How does a small protein grip a surface where exposed prolines, leucines and aromatic rings lie beside acidic loops? The nonpolar groups offer something to bury, while the carboxylates need water or a polar partner. That is the problem posed by our target, a GreA/GreB C-terminal domain-containing transcription elongation factor protein from Paenibacillus.

Here is the target: MNHSLLLQTSRTQLVKQLLYFDEERNGFLNHYYPGKHPQRKQAEELINRYCTVLEQLLSDYSEEKLCSSVLIGSRLDLRYLADGYIDTYTIVFPAYTDPAEGKISWLSPLGMQLLMAQRNHEYELEVPSGKISVMIDNISFENSGEVDSAV

And here is our starting minibinder, 89 residues long: RSELMELLIETFEKVYNSEEDVSVVFDKLEDKRGNRYEVEIAKNEEYGALVSIMFIDEKKGPSLEVPAPMPLQVILEMVENLEIEIIKD

Folding the sequences together gives this model.
Amino acid sequence: MNHSLLLQTSRTQLVKQLLYFDEERNGFLNHYYPGKHPQRKQAEELINRYCTVLEQLLSDYSEEKLCSSVLIGSRLDLRYLADGYIDTYTIVFPAYTDPAEGKISWLSPLGMQLLMAQRNHEYELEVPSGKISVMIDNISFENSGEVDSAV
Amino acid sequence: RSELMELLIETFEKVYNSEEDVSVVFDKLEDKRGNRYEVEIAKNEEYGALVSIMFIDEKKGPSLEVPAPMPLQVILEMVENLEIEIIKD
């Protein structure tokens, strides 16, 4: 695939995410967090921050910036600092979740903590067993950020 | 709608409305590719009921700890899209 075409395709997908969250936010929140769901406010705040990050990225768009932080559609190598083991994940919209292929929803506990995390920065993740220290070694955009279209 | 999806919805409602500290585990779940899953629905004072799903990696085995809460609708869509069903032994 042409490198320039891939970069443009990625830009188009991210613009569609902004439009989706602008136009379909209430439907999305009502679908996944109906009524007074206790996590609804947290999800809405995350959407707001993510949209801000997307706007900043799109205003000065480059491959370097596309691969500097985790987005919906990013593939990332997550290194566990305790033992050096590496897992690979792709962050997707909920409809495309497939754990066997390493595709985790941005609404999952791990996905929510990884979203917008920066490459080569150390983070502590909250997991059921406590806190674990990780670093994101590599980020690529895998054209896996298609919005929920299972309407 | 699959038999599993209906059972998950029914169980969620029963757990959510329960006054007892109850938990229901679905641990005989497989998709058509042979991947295994575990779903837990547990009473919770803050959320009413918590739903989680765990992918069972045969090389690493299942985690003994329950993941943090996930919306029921995400799990229902996983069941539908991956065609997860209850295994009959």

Every structure is computed, and every verdict reflects a predicted interface, not a measured affinity. Each round makes substitutions in the running best binder and is judged against it.

## Round 1: P62R

P62R is predicted to be advantageous. The proline, on binder strand 5, has no steady target contact, whereas arginine lies against target Y85. Its long, positive side chain plausibly suits an aromatic ring with the acidic target D87 nearby. We carry R62 forward.

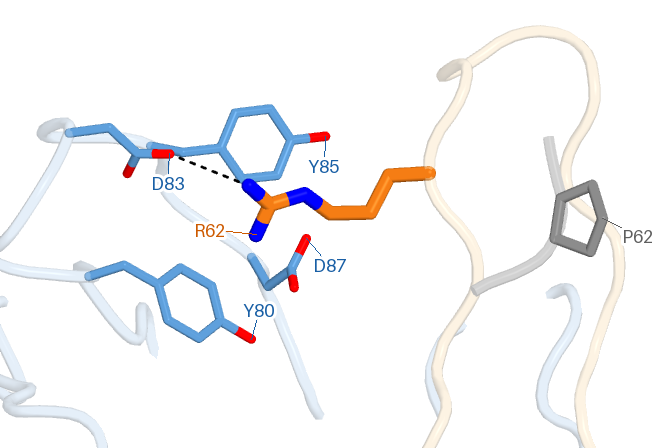
P62R near target Y80, D83, Y85 and D87, with the old binder overlaid on the new pose, the old side chain gray, the new orange and target residues blue. Only one of the repeated predictions is pictured each time, with dashes for its possible hydrogen bonds; the description keeps to bonds found in a majority of the models.

## Round 2: E65L and M70V

Together, E65L and M70V are predicted to be severely damaging. On strand 5, E65 rests against target P128, but leucine only grazes target L110. Position 70 trades target S108 for P109, and binder R62 gains a salt bridge to target D87. Valine's shorter reach may matter, but we cannot separate the two effects.

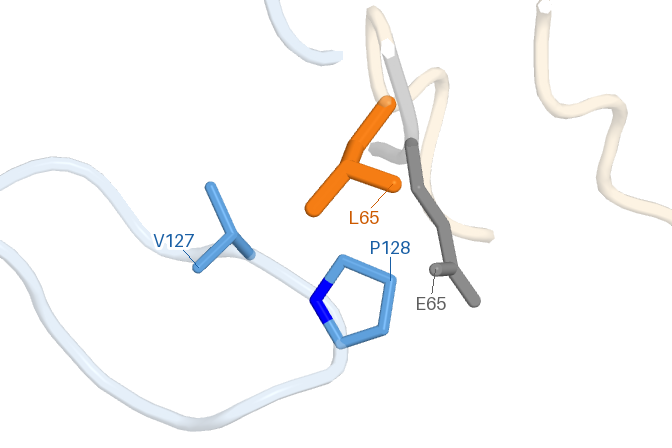
E65L beside target V127 and P128.

## Round 3: F55Y

F55Y is predicted to be tolerated, with essentially no change. Either ring on strand 4 covers target P99 and A100, so the added hydroxyl appears to contribute little. The running best keeps phenylalanine.

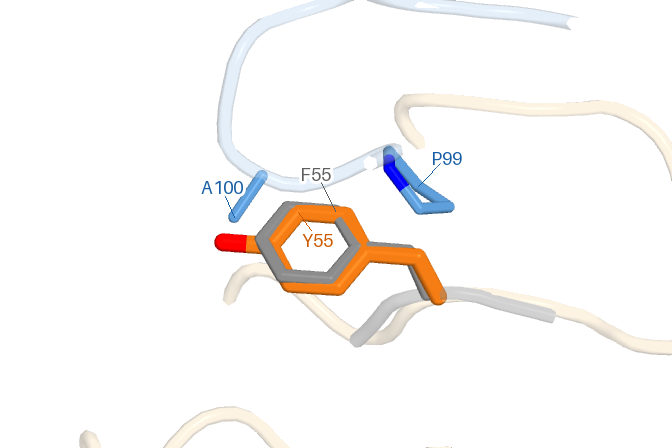
F55Y with target P99 and A100.

## Round 4: R33K and R62N

The prediction for R33K with R62N is damaging. Binder loop residue R33 forms salt bridges with target D98 and E101, while lysine scarcely reaches E101. Arginine's broad guanidinium group may be better at spanning two carboxylates. But N62 also loses target Y85, so either substitution could be responsible.

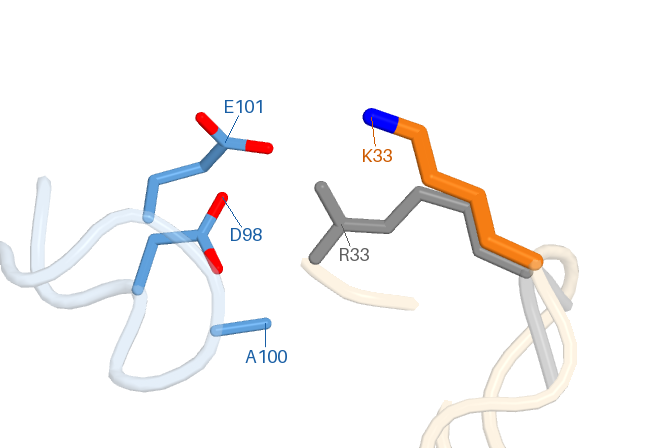
R33K near target D98, A100 and E101.

## Round 5: L82R

L82R is predicted to be strongly damaging. Leucine on helix 2 sits against target D98, so arginine might seem a natural partner, yet the variant cannot be placed on the target with confidence. Perhaps the site cannot accommodate a long, charged group, but we have no reliable contacts to check.

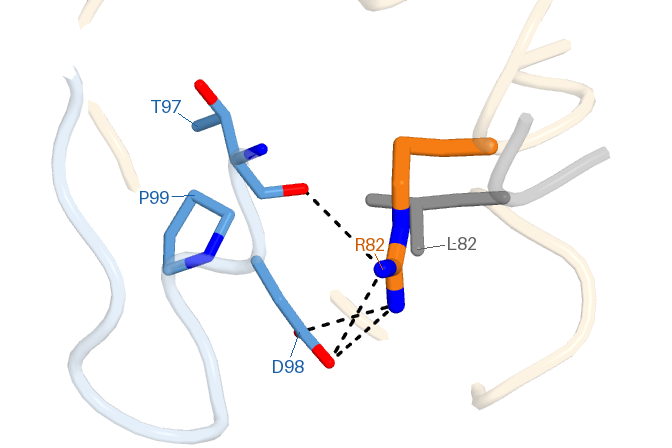
L82R with target T97, D98 and P99.

## Round 6: F55A and R62I

Pairing F55A with R62I is predicted to be damaging. Alanine still meets target P99 and A100, though with less surface to offer. I62 loses target Y85, and binder K60 loses its salt bridge to target D87. New contacts from binder N35 and P69, to target A100 and P109 respectively, apparently do not compensate.

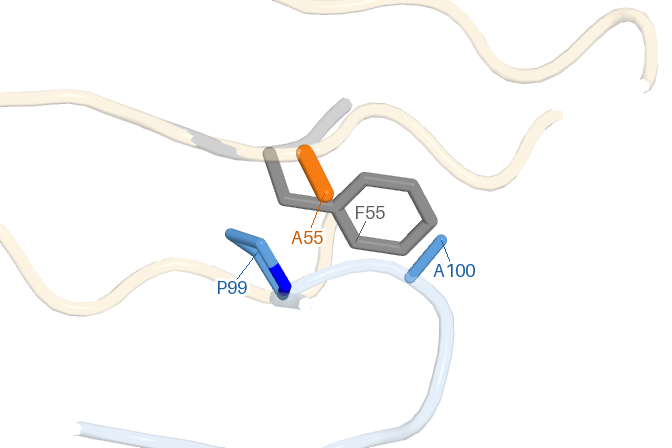
F55A beside target P99 and A100.

## Round 7: V66R and E77K

V66R plus E77K is predicted to be severely damaging. Position 66 on strand 5 only skims the target before and after. On helix 2, E77 hydrogen-bonds to target H31 and Y32, whereas lysine lies against target A95. Reversing that charge should ease repulsion from target D148, but any benefit is outweighed, possibly because one or both new positive charges sit poorly.

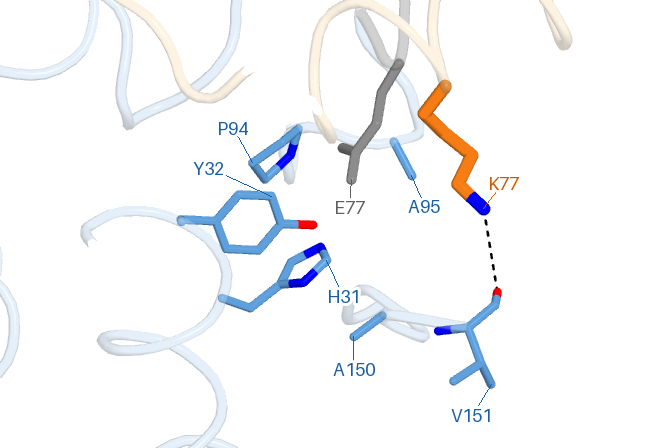
E77K among target H31, Y32, P94, A95, A150 and V151.

## Round 8: F55Y and R62K

F55Y with R62K is predicted to be tolerated, leaving the running best unchanged. Tyrosine again covers target P99 and A100, while K62 loses steady contact with target Y85. Since that loss brings no evident penalty, positive charge at 62 may matter more than touching the ring.

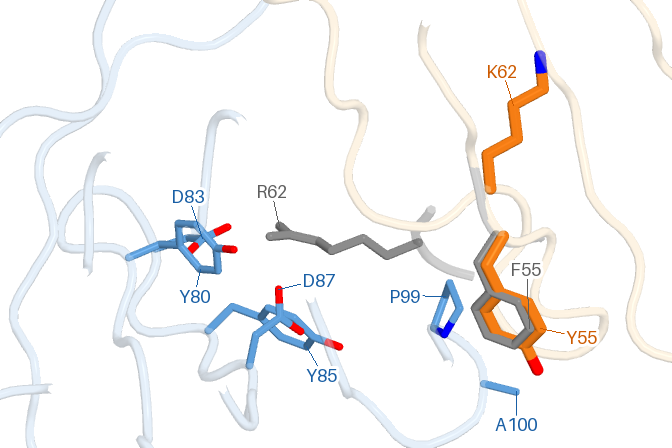
F55Y and R62K with target Y80, D83, Y85, D87, P99 and A100.

## Round 9: F55H and K60R

F55H and K60R are predicted to be tolerated, without gain. Histidine keeps a flat ring against target P99 and A100, and arginine in the binder loop preserves the salt bridge to target D87. Binder N35 also reaches target A100. Both replacements seem to do the existing job, and neither is kept.

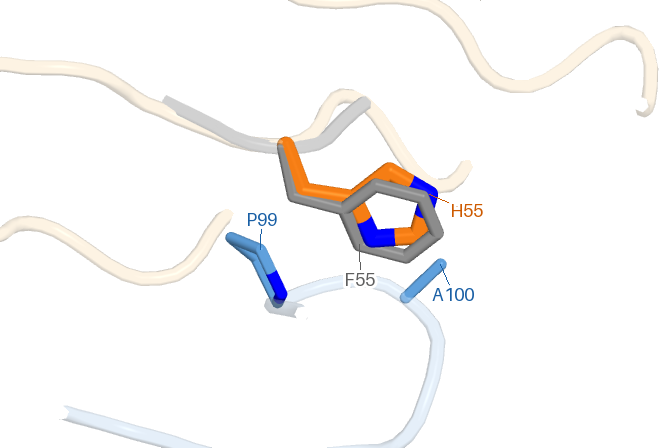
F55H next to target P99 and A100.

## Round 10: P67L and Q73K

P67L with Q73K is predicted to be strongly advantageous. On strand 5, position 67 leaves target P128 for L107, making a leucine-to-leucine contact. On helix 2, K73 still touches target H31 but gives up glutamine's hydrogen bond to it and the contact with target Y32.

The pose shifts too. Binder Y47 moves from target P38 to P34, and binder L50 meets target H37 and P38, while binder M70 and P71 release target S108 and Y33 respectively. Better nonpolar fit is a reasonable inference, though the credit belongs to the pair. Both join the running best.

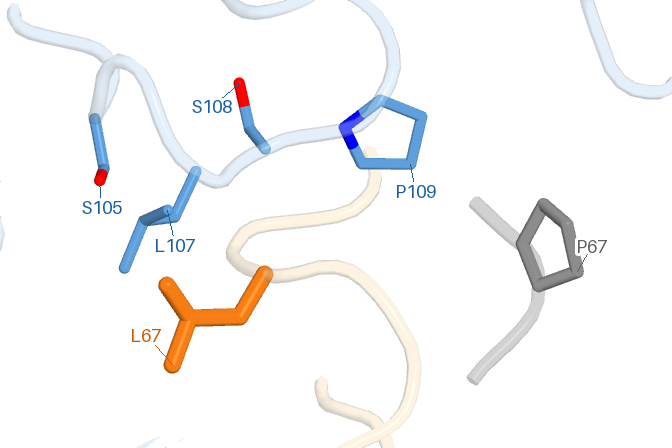
P67L near target S105, L107, S108 and P109, with the old binder overlaid on the new pose.

## Round 11: F55Y and M78Q

The combination of F55Y and M78Q is predicted to be tolerated. Y55 retains target P99 and A100. On helix 2, methionine's packing against target P94 and T97 gives way to a glutamine hydrogen bond with the P94 backbone. It looks like an even trade, and we keep neither.

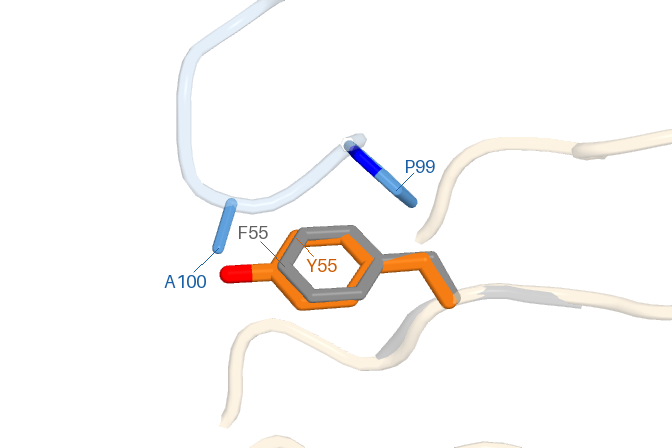
F55Y alongside target P99 and A100.

## Round 12: F55Y and V66A

F55Y with V66A is predicted to be severely damaging. The ring's contacts persist. V66 lightly brushes target T97, P99, S105 and S108, whereas alanine settles against target L110 in a shifted pose that undoes the recent gains at binder Y47 and L50. Because F55Y is tolerated in earlier rounds, suspicion falls on V66A: valine may fill space that supports the pose.

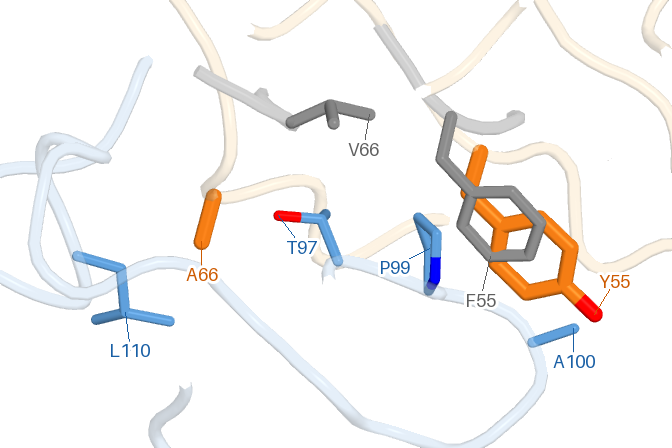
F55Y and V66A with target T97, P99, A100 and L110.

## Round 13: E65I and L67Y

E65I together with L67Y is predicted to be damaging. I65 keeps target P109 and adds P128, but Y67 meets target S105 instead of L107. Binder Y47 gains hydrogen bonds to the target backbone at K36 and H37, while binder L50 loses target H37 and P38. The lost nonpolar contacts may outweigh those additions.

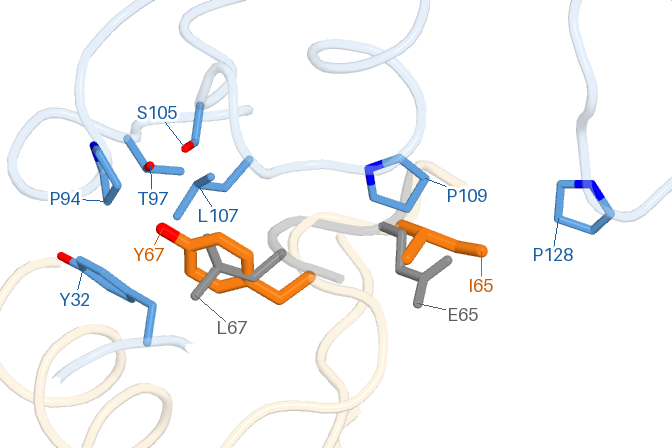
L67Y and E65I among target Y32, P94, T97, S105, L107, P109 and P128.

## Round 14: R33K and F55N

For R33K with F55N, the predicted effect is strongly damaging. Lysine again forfeits the salt bridges to target D98 and E101. Asparagine stays against target P99 and A100, but offers a small polar amide in place of a ring. The pose shifts, separating binder Y47 and L50 from target P34, H37 and P38. Weakening two holds on one target loop may explain the result.

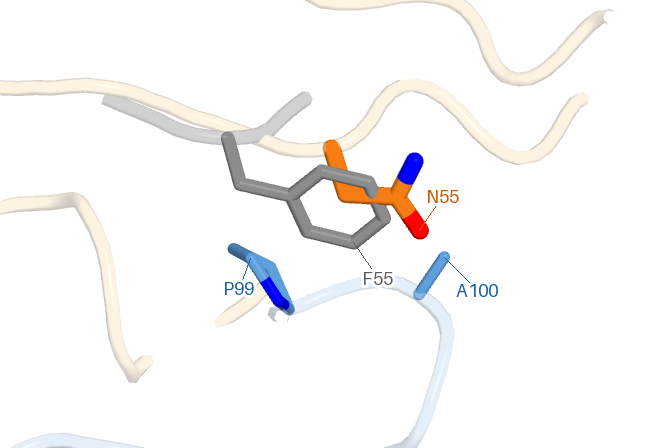
F55N beside target P99 and A100.

## Round 15: M78Q

On its own, M78Q is predicted to be tolerated. Glutamine keeps target T97 but loses P94, this time without a backbone hydrogen bond, and binder P69 picks up target Q39. The site seems to accept a polar side chain of similar length. Methionine stays.

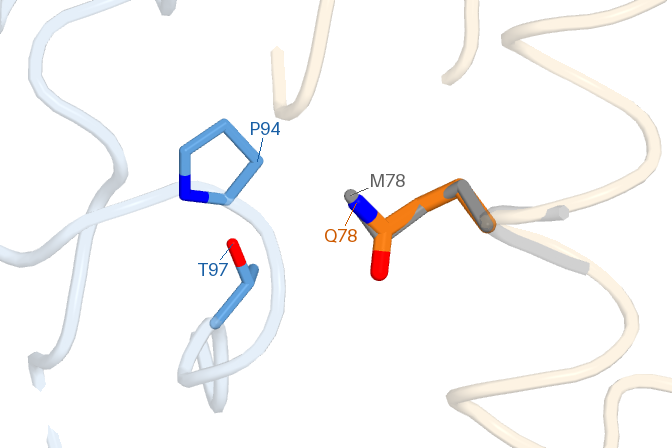
M78Q with target P94 and T97.

## Round 16: K60A

K60A is predicted to be tolerated, making little difference. Alanine removes the salt bridge to target D87, and binder L50 loses target H37. That bridge appears dispensable, perhaps because water competes for exposed charges or because binder R62 remains nearby. The running best retains lysine.

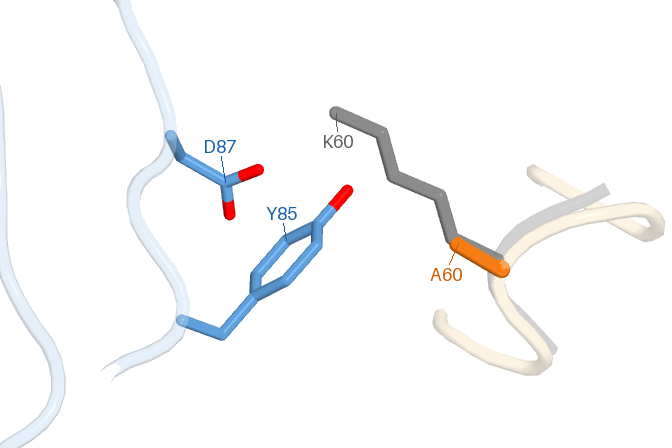
K60A near target Y85 and D87.

## Round 17: N44D and L64P

N44D and L64P together are predicted to be severely damaging. On strand 3, D44 loses a faint contact with target P38. On strand 5, P64 abandons leucine's packing against target I104 and L110, and the pose shifts, pulling binder L50 off target H37 and P38. Proline also lacks a backbone amide hydrogen and may disturb the strand, though its effect is not isolated.

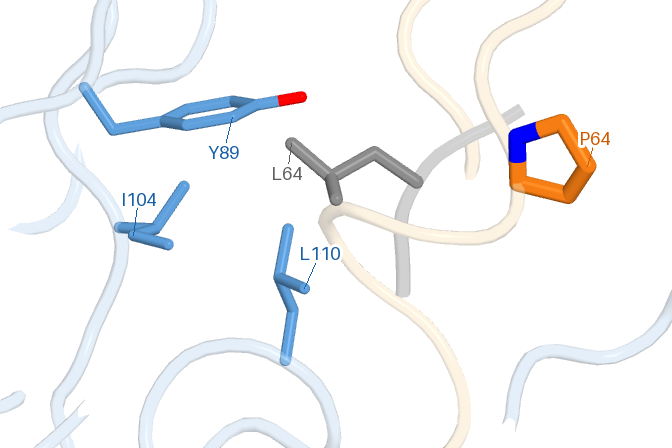
L64P with target Y89, I104 and L110.

## Round 18: I53L and P69G

I53L with P69G is predicted to be advantageous. Position 53 on strand 4 has no steady target contact either way, and position 69 on strand 5 keeps its backbone hydrogen bond to target H37. The changes lie elsewhere: binder Y47 and P71 reach target H37 as binder L50 leaves it, and binder V66 meets target P99. Glycine's flexibility or altered internal packing may let these residues settle. We carry both substitutions forward.

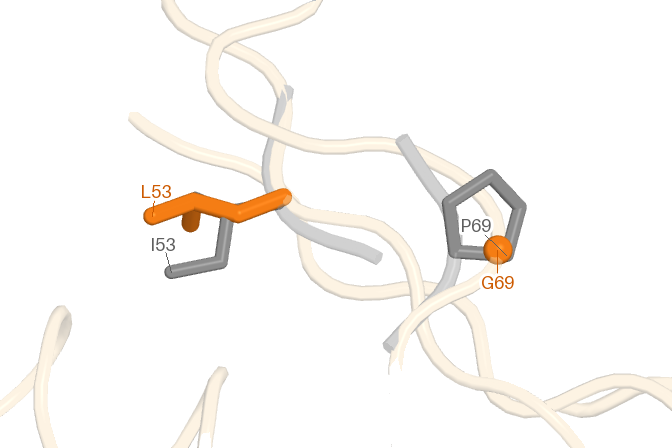
P69G and I53L, with no target residue close enough to draw.

## Round 19: R62K and E77I

R62K plus E77I is predicted to be tolerated, with no net improvement. R62 now forms a salt bridge with target D87, which lysine preserves while adding target Y85. I77 loses the hydrogen bond to target H31, suggesting that this bond is expendable or its loss offset. Neither is kept.

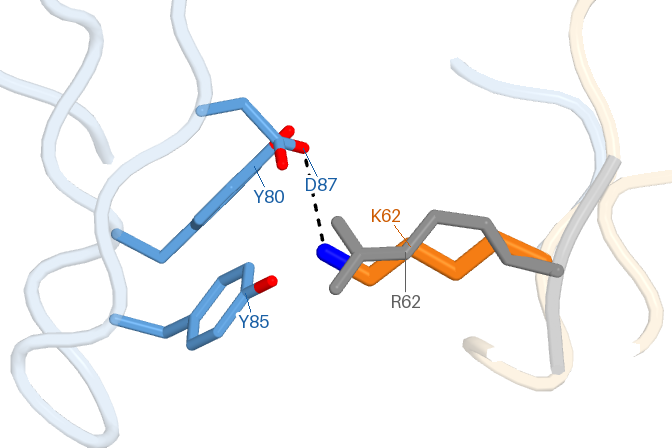
R62K near target Y80, Y85 and D87.

## What this target wants

The overall best design carries I53L, P62R, P67L, P69G and Q73K, a set predicted to be strongly advantageous over the start.

Here is its sequence: RSELMELLIETFEKVYNSEEDVSVVFDKLEDKRGNRYEVEIAKNEEYGALVSLMFIDEKKGRSLEVLAGMPLKVILEMVENLEIEIIKD

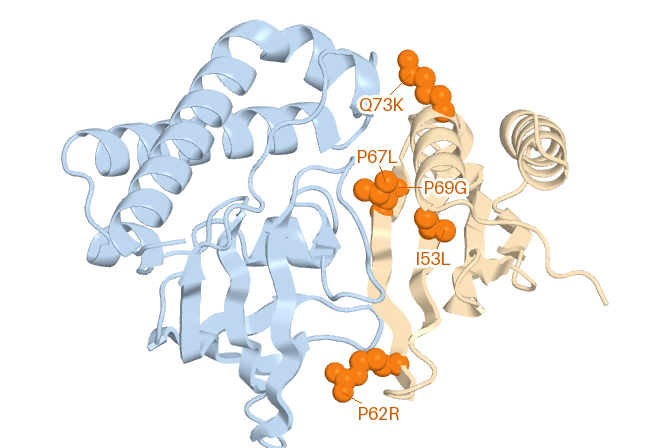
The whole final complex, with the target pale blue, the binder pale orange and side chains that differ from the start as orange spheres.

The predictions favor a largely nonpolar strand 5, with binder L64 against target I104 and L110, V66 against target P99, and L67 and M70 against target L107. Alongside it, binder Y47, L50, G69 and P71 hold the target loop from P34 to P38. Remember that L67 earns its place together with K73, and G69 together with L53.

At the acidic patches, they favor arginine at binder 33, spanning target D98 and E101, and arginine or lysine at 62, near target D87. Over target P99 and A100, they favor a ring at binder 55, whether phenylalanine, tyrosine or histidine. Binder 60 and 78 are more forgiving.

The clearest thing to avoid is arginine in place of binder L82. From paired substitutions, and so less certainly, the predictions also disfavor proline at 64, shrinking or charging 66, tyrosine at 67, valine at 70, lysine at 77, and nonpolar replacements for E65.